Minibinder mutants against ribosome-binding factor A

The target is ribosome-binding factor A from Bacteroidota.

Target sequence: MESTRQSKISRLLQKDLSEIFQMESRNLFQGKMISVTRVRISPDLGLAKVYLSIFPSDQAESVLKEVKIQTKNLRRLLGNRVGKQLRVVPALSFYVDDSLDYIANIDSLLDK

Starting binder sequence: SPEEDERNEEYFLIFFERADKIARESGDIEAVERVYRKYRGKVGPFGGQVEWRYRMIIDWIRAQ

Co-folded model of the target and the binder:
């Protein structure tokens, strides 16, 4: 296991942002299901790239637009959760995670 | 370990892709449940997120 500070912060952010999206699904995102699949934090810890899986997936672009509109609100909510662990809350950038299209053995895993 | 973390993330992502596809294309609740049961124990720290998404997808299918 890699034990860098970046990796620990990425895991922390993934957990707390996932919980924020679950809690805010009804109020901010019209009941859409938004999950955090990956977080990539910059080496200076100032920027976190947040990758999202959105259901229904045919609505992903419109939901991503709303997430981007809510960026300040989401950063504030994140700060409330992680303020004891991080002196500075990173800026957030949001992306749809489309890497799922490349998972090689999907058919064999579904046959079981 | 880094290898274990990567495998857990892969299974987590496979669940999302397959459950989402089944829900959109067929609405087959039993098929979604089979995918959930297959992956729920293989995702390491992501179990709660997988369970939440599974329950929400089932509710979404039933509301269609």
């Amino acid at each position: 296991m890699e034990s860098t500070r970046q990796s620990k912060i990425s895991r922390l952010l993934q957990k707390d942002l996932s919980e924020i999206f679950q809690m805010e699904s009804r109020n901010l995102f019209q009941g859409k299901m938004i999950s955090v699949t990956r977080v990539r934090i910059s080496p200076d810890l100032g920027l976190a790239k947040v990758y999202l899986s959105i259901f229904p997936s045919d609505q992903a672009e419109s939901v991503l637009k709303e997430v981007k509109i809510q960026t300040k609100n989401l950063r504030r909510l994140l700060g409330n959760r992680v303020g004891k662990q991080l002196r500075v809350v990173p800026a957030l950038s949001f992306y749809v995670d489309d890497s799922l299209d490349y998972i090689a053995n999907i058919d064999s895993l579904l046959d079981k | 370990s880094p290898e274990e973390d990567e495998r857990n993330e892969e299974y987590f992502l496979i669940f999302f892709e397959r459950a989402d596809k089944i829900a959109r294309e067929s609405g087959d609740i039993e098929a979604v449940e089979r995918v959930y049961r297959k992956y729920r124990g293989k995702v390491g720290p992501f179990g709660g997120q997988v369970e939440w998404r599974y329950r929400m997808i089932i509710d979404w299918i039933r509301a269609q």

Every structure and binding outcome here is a prediction from a modeled interface, not a measurement.

1. Q: In the starting binder, Glu17 of helix 1 rests on target Leu100, while Arg53 of helix 3 hydrogen-bonds to target Ser35 and Ser53. What does E17S/R53F do? A: Predicted affinity increases, and this mutant becomes the best design so far. Ser17 only grazes target Leu100 and Ala104, Phe53 lies against target Met33, and the binder's Phe16 shifts toward target Ile54 and Phe55. An aromatic ring beside methionine may repay the lost hydrogen bonds, but neither mutation can be credited alone.

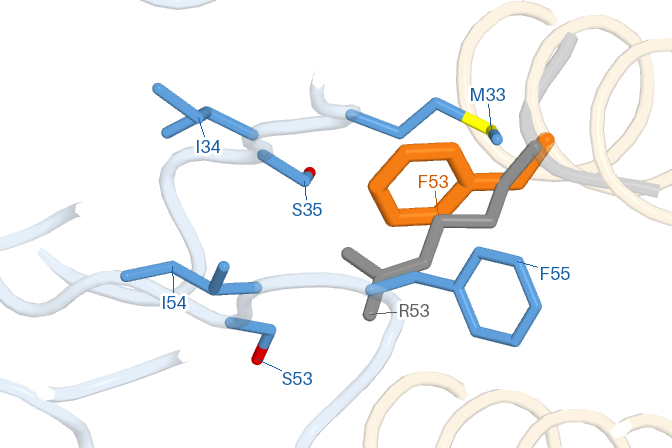
R53F near target Met33, Ser35 and Ser53, with the old side chain gray, the new one orange and target residues blue. These views use one predicted model apiece and draw its polar contacts as dashes; the discussion ignores those that don't recur across predictions.

2. Q: Binder residues Ala23 in helix 1 and Ile57 in helix 3 both touch target Phe55. What happens when A23F/I57W is added to the best design so far? A: Computed binding goes down sharply, and both mutations are dropped. The mutant cannot be placed reliably on the target, so its contacts are unknown. The enlarged side chains may overcrowd the space around target Phe55, though either or both could be responsible.

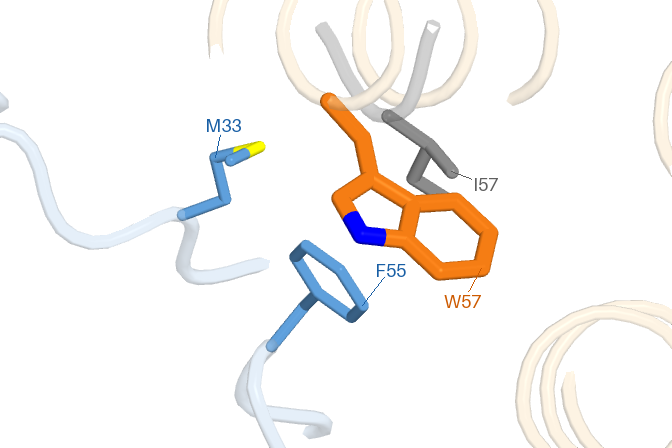
I57W overlaid on the earlier design's pose, beside target Met33 and Phe55.

3. Q: Glu9, in the binder's first helix, lies against target Arg38. How does the charge reversal E9R fare? A: It outperforms the best design so far in silico and is carried forward. Arg9 touches target Thr37 and Arg38, forms a salt bridge with target Asp97 and hydrogen-bonds to target Ser99. These links probably outweigh the nearby positive charge of target Arg38, which now pairs with the binder's Glu6.

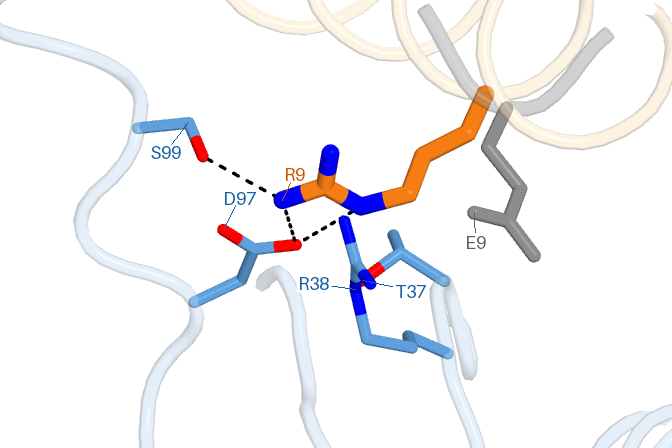
E9R among target Thr37, Arg38, Asp97 and Ser99.

4. Q: The binder's Leu13, in helix 1, nestles against target Thr37, Asp97 and Ile103. What is the effect of L13F? A: Predicted affinity is lower, so leucine stays. Phe13 keeps those neighbors and adds target Leu100, but the binder's Arg9 loses its salt bridge to target Asp97 and its hydrogen bond to target Ser99. The bulkier ring seems to disturb polar links worth more than the added packing.

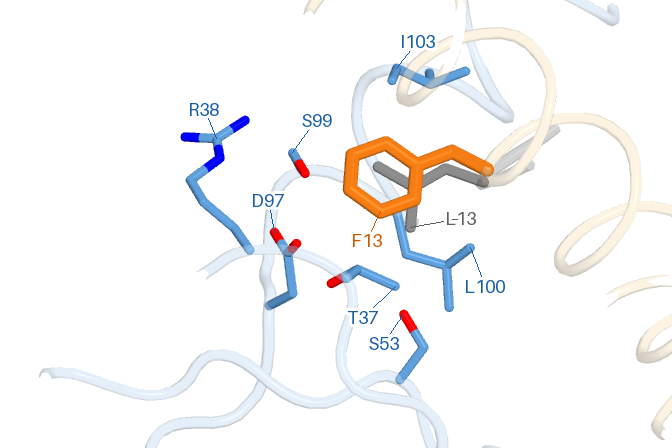
L13F with target Thr37, Asp97, Ser99, Leu100 and Ile103.

5. Q: Phe16 in binder helix 1 contacts target Ser53, Ile54 and Phe55. How does F16L compare with the best design so far? A: It is strongly favored by the calculation and is kept. Leu16 settles against target Ser35 instead, and the binder's Gln49 now touches target Val36 and hydrogen-bonds to its backbone. A smaller hydrophobic side chain may let the binder's helices sit more comfortably on this target strand.

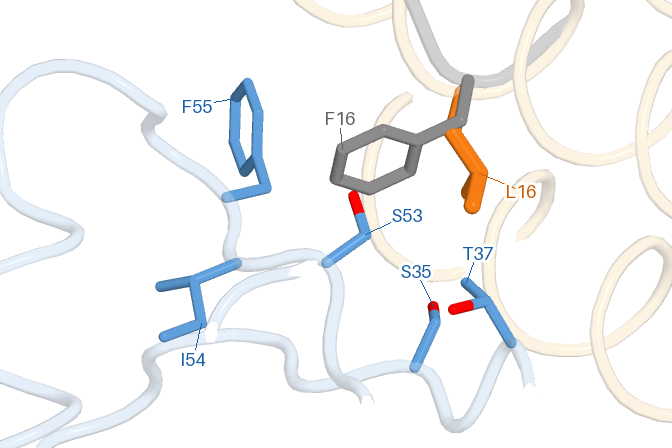
F16L beside target Ser35, Ser53, Ile54 and Phe55.

6. Q: In binder helix 1, Glu10 touches target Ile103 and Leu109, while Ser17 just brushes target Leu100. What follows from E10L/S17K? A: Predicted affinity is about the same, and the mutant is not adopted. Leu10 retains only target Ile103, while Lys17 and the binder's Ile14 lean on target Leu100. The gains and losses may balance, or these contacts may simply matter little.

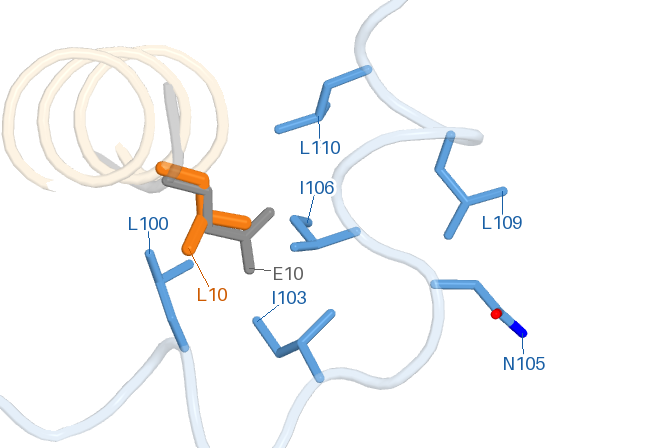
E10L near target Leu100, Ile103 and Leu109.

7. Q: Arg24 of binder helix 1 meets a target loop, lying along Pro56 and hydrogen-bonding to Ser57. Does R24V change anything? A: Computed binding holds roughly steady, and Arg24 remains. Val24 gives up the loop and contacts target Phe55. Hydrophobic contact with that ring plausibly makes up for what the arginine supplies.

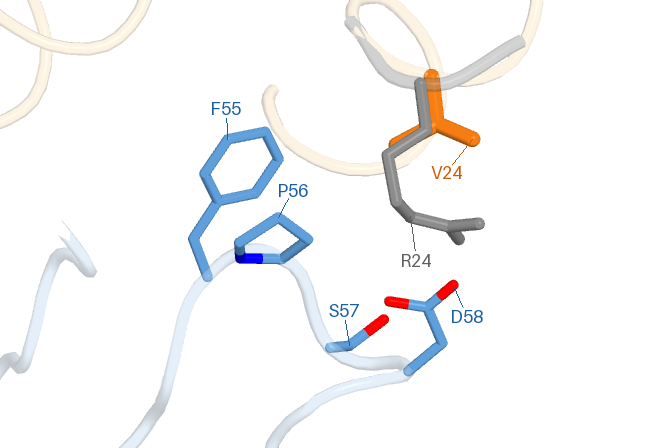
R24V beside target Phe55, Pro56 and Ser57.

8. Q: The binder's Glu10 in helix 1 contacts target Ile103 and Leu109, and its Trp60 in helix 3 covers target Phe55 and Pro56. How does E10R/W60F perform? A: The calculation has no clear preference, so the best design so far stands. Arg10 still touches target Ile103 and Phe60 still touches target Phe55, while their other contacts lapse. A smaller ring may suffice at position 60, although paired mutations can mask each other.

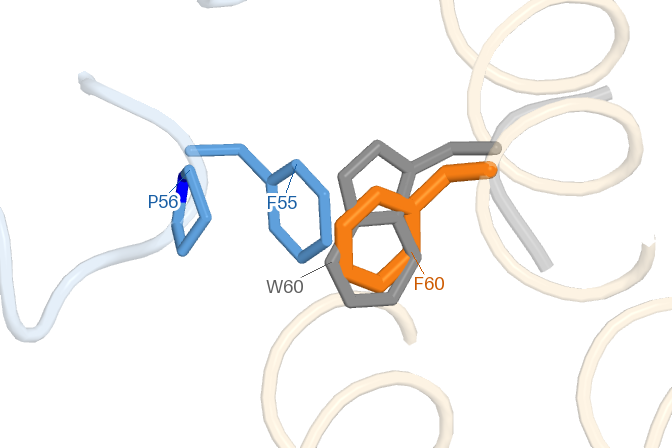
W60F next to target Phe55 and Pro56.

9. Q: What does W60Y do alone, replacing the helix 3 tryptophan that rests on target Phe55 and Pro56? A: Predicted affinity is essentially unchanged, and the binder keeps Trp60. Like phenylalanine, Tyr60 reaches target Phe55 but not Pro56. This suggests that an aromatic ring against target Phe55 is enough, and that the proline contact adds little.

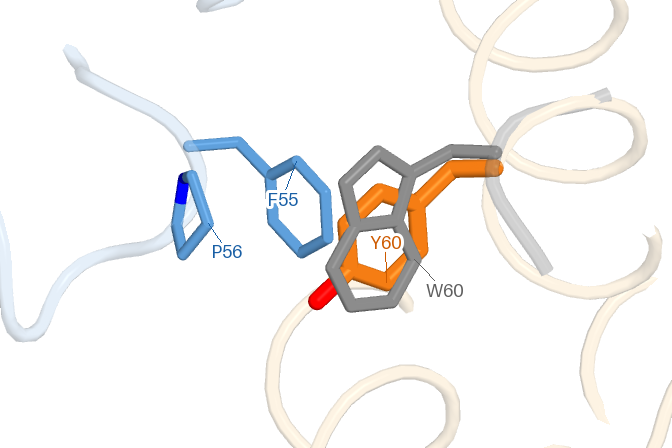
W60Y next to target Phe55 and Pro56.

10. Q: Tyr39 in binder helix 2 skims target Leu109 and Leu110. Gln49 in binder helix 3 touches target Ser18 and Val36, hydrogen-bonding to the latter's backbone. What comes of Y39T/Q49L? A: The mutant underperforms by a wide margin in silico and is discarded. Thr39 stays in faint contact with target Leu110, while Leu49 lies against target Ser18 and Gln22, away from Val36. The binder's Leu16 also loses target Ser35. Leucine's side chain cannot make the hydrogen bond, which is a likely cause, but an effect of Y39T cannot be excluded.

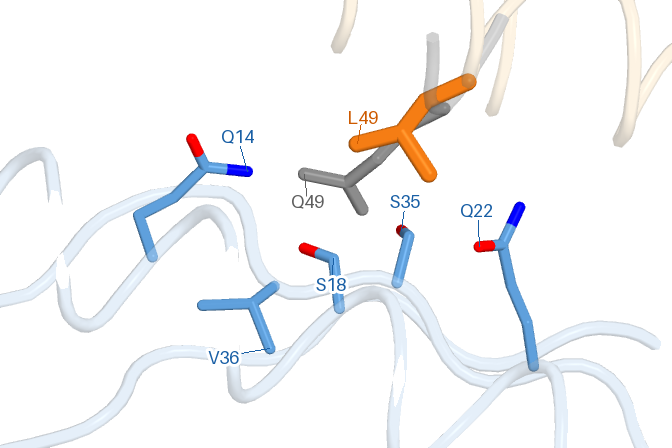
Q49L among target Ser18, Gln22, Ser35 and Val36.

11. Q: Binder Glu10, in helix 1, sits against target Ile103 and Leu109. What is the result of E10K? A: Computed binding stays about level, and the mutation is not retained. Lys10 hardly reaches target Ile103, and the neighboring binder residue Tyr11 picks up target Leu110. The sign of the charge here appears unimportant, as might be expected beside uncharged side chains.

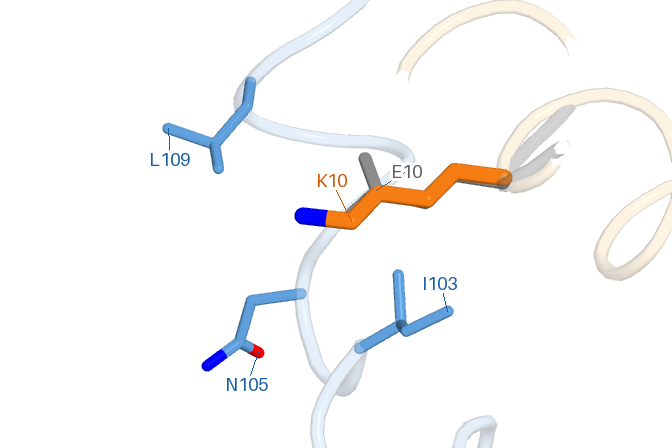
E10K near target Ile103, Asn105 and Leu109.

12. Q: In binder helix 1, Arg9 links to target Asp97 and Ser99, while Asp20 touches target Phe55 and hydrogen-bonds to the side chain and backbone of target Ser57. How does R9K/D20L fare? A: Predicted affinity decreases greatly, and neither mutation is kept. Lys9 preserves the salt bridge to target Asp97 but not the bond to Ser99, and Leu20 contacts only target Phe55. The binder shifts position, its Phe12 and Leu13 leaving target Thr37. The lost hydrogen bonds may hold helix 1 in register, though each mutation's share is unknown.

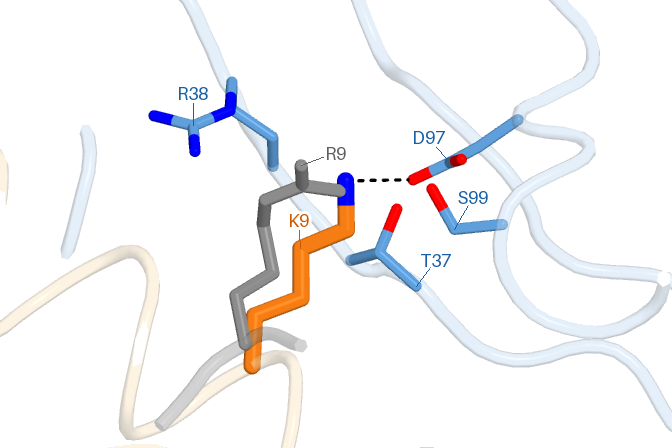
R9K among target Thr37, Arg38, Asp97 and Ser99.

13. Q: Ser17 of binder helix 1 makes only glancing contact with target Leu100. What does S17K do by itself? A: It roughly ties the best design so far in silico, so serine stays. Lys17 lies along target Leu100 and forms a salt bridge with target Asp101. The added contacts do not explain the tie; perhaps the cost of ordering and desolvating lysine cancels them.

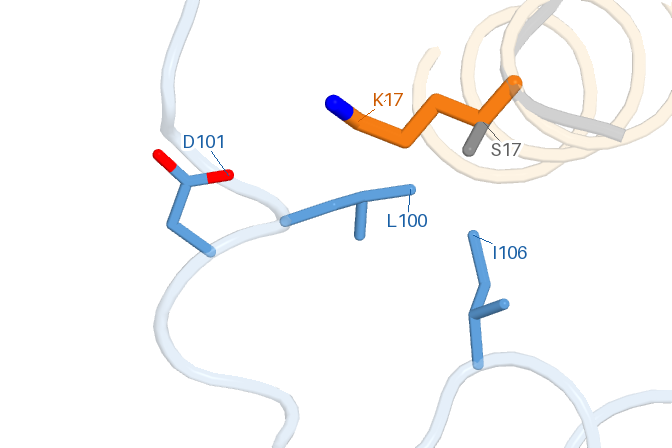
S17K beside target Leu100, Asp101 and Ile106.

14. Q: In binder helix 3, Phe46 rests on target Gln14 and Thr37, and Phe53 on target Met33 and Phe55. What happens with F46D/F53V? A: The pair is heavily disfavored by the calculation, and both phenylalanines remain. Asp46 has no lasting contact with the target, and Val53 reaches only target Met33. The binder's Leu13 and Gln49 also lose target Thr37 and Ser18, respectively. Less aromatic surface probably loosens the interface, but the loss cannot be assigned to either position.

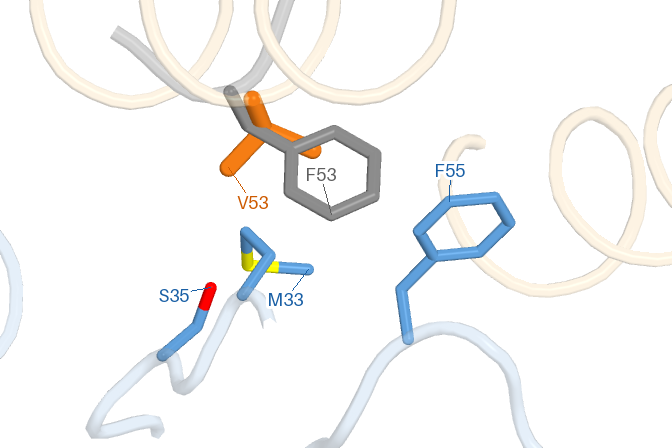
F53V with target Met33, Ser35 and Phe55.

15. Q: On binder helix 1, Glu10 contacts target Ile103 and Leu109, and Leu13 contacts target Thr37 and Asp97. How does E10L/L13H compare? A: Predicted affinity is much lower, and the mutant is set aside. Leu10 moves to target Leu100, while His13 hydrogen-bonds to target Ser35 and touches target Thr37 and Leu100. As with L13F, the binder's Arg9 loses its salt bridge to target Asp97. Since E10L is tolerated in mutant 6, L13H is the likelier cause, although it is not tested alone.

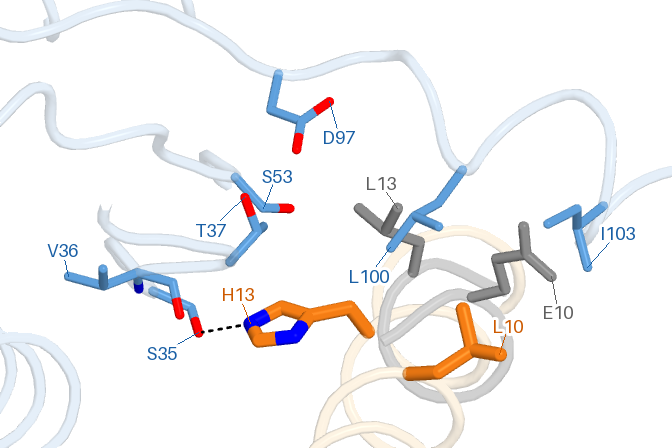
E10L/L13H among target Ser35, Thr37, Asp97, Leu100 and Ile103.

16. Q: E10F puts a ring in binder helix 1 where glutamate touches target Ile103 and Leu109. What is its effect? A: Computed binding is much the same, and Glu10 is retained. Phe10 lies against target Leu100, Ile103 and Ile106, yet this hydrophobic match brings no clear gain. The contacts do not show why, but position 10 seems to contribute little whichever residue is tried.

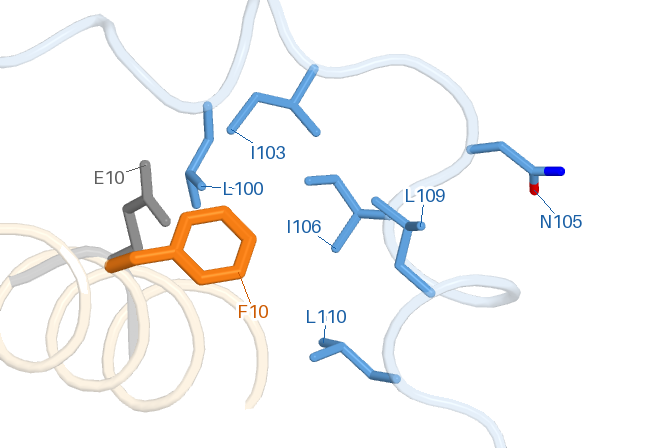
E10F beside target Leu100, Ile103 and Ile106.

The best design overall is mutant 5, which carries E9R/F16L/E17S/R53F. Its predicted affinity is far higher than that of the starting binder, and its interface is modeled with confidence.

Final binder sequence: SPEEDERNREYFLIFLSRADKIARESGDIEAVERVYRKYRGKVGPFGGQVEWFYRMIIDWIRAQ

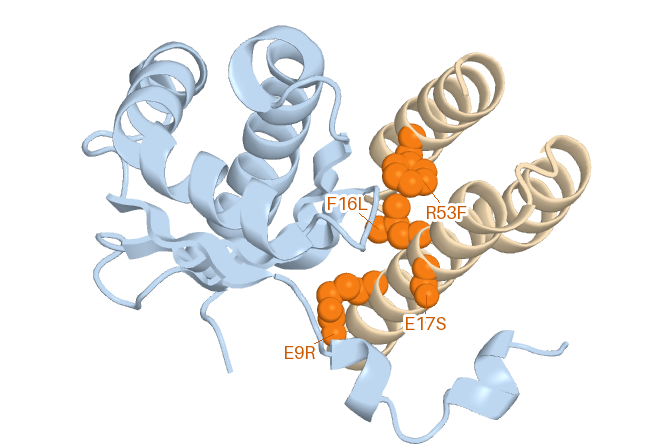
The final complex, with the target pale blue, the binder pale orange and the side chains of E9R/F16L/E17S/R53F as orange spheres.

The predictions favor a binder whose first and third helices cover the target strands bearing Met33 to Arg38 and Phe55. In binder helix 1, they favor arginine at 9, reaching target Asp97 and Ser99, and leucine over phenylalanine at both 13 and 16, against target Thr37 and Ser35. Single mutations support each of these choices.

Paired mutations suggest, less firmly, that the binder needs hydrogen-bonding side chains at 20 and 49: aspartate for target Ser57 and glutamine for the backbone of target Val36. They also point to phenylalanine at 46, by target Gln14 and Thr37, and at 53, by target Met33 and Phe55. Other binder positions are more forgiving in the calculation: 10 accepts charged or hydrophobic residues, 17 serine or lysine, 24 arginine or valine, and 60 any of the aromatic residues tried.

The predictions argue against rings at binder position 13, against enlarging 23 and 57 together, and against combinations that strip away the polar anchors or the phenylalanines of helix 3. Extra contacts with target Leu100 and its neighbors bring no clear predicted gain, and do not make up for a disturbed fit along the strands.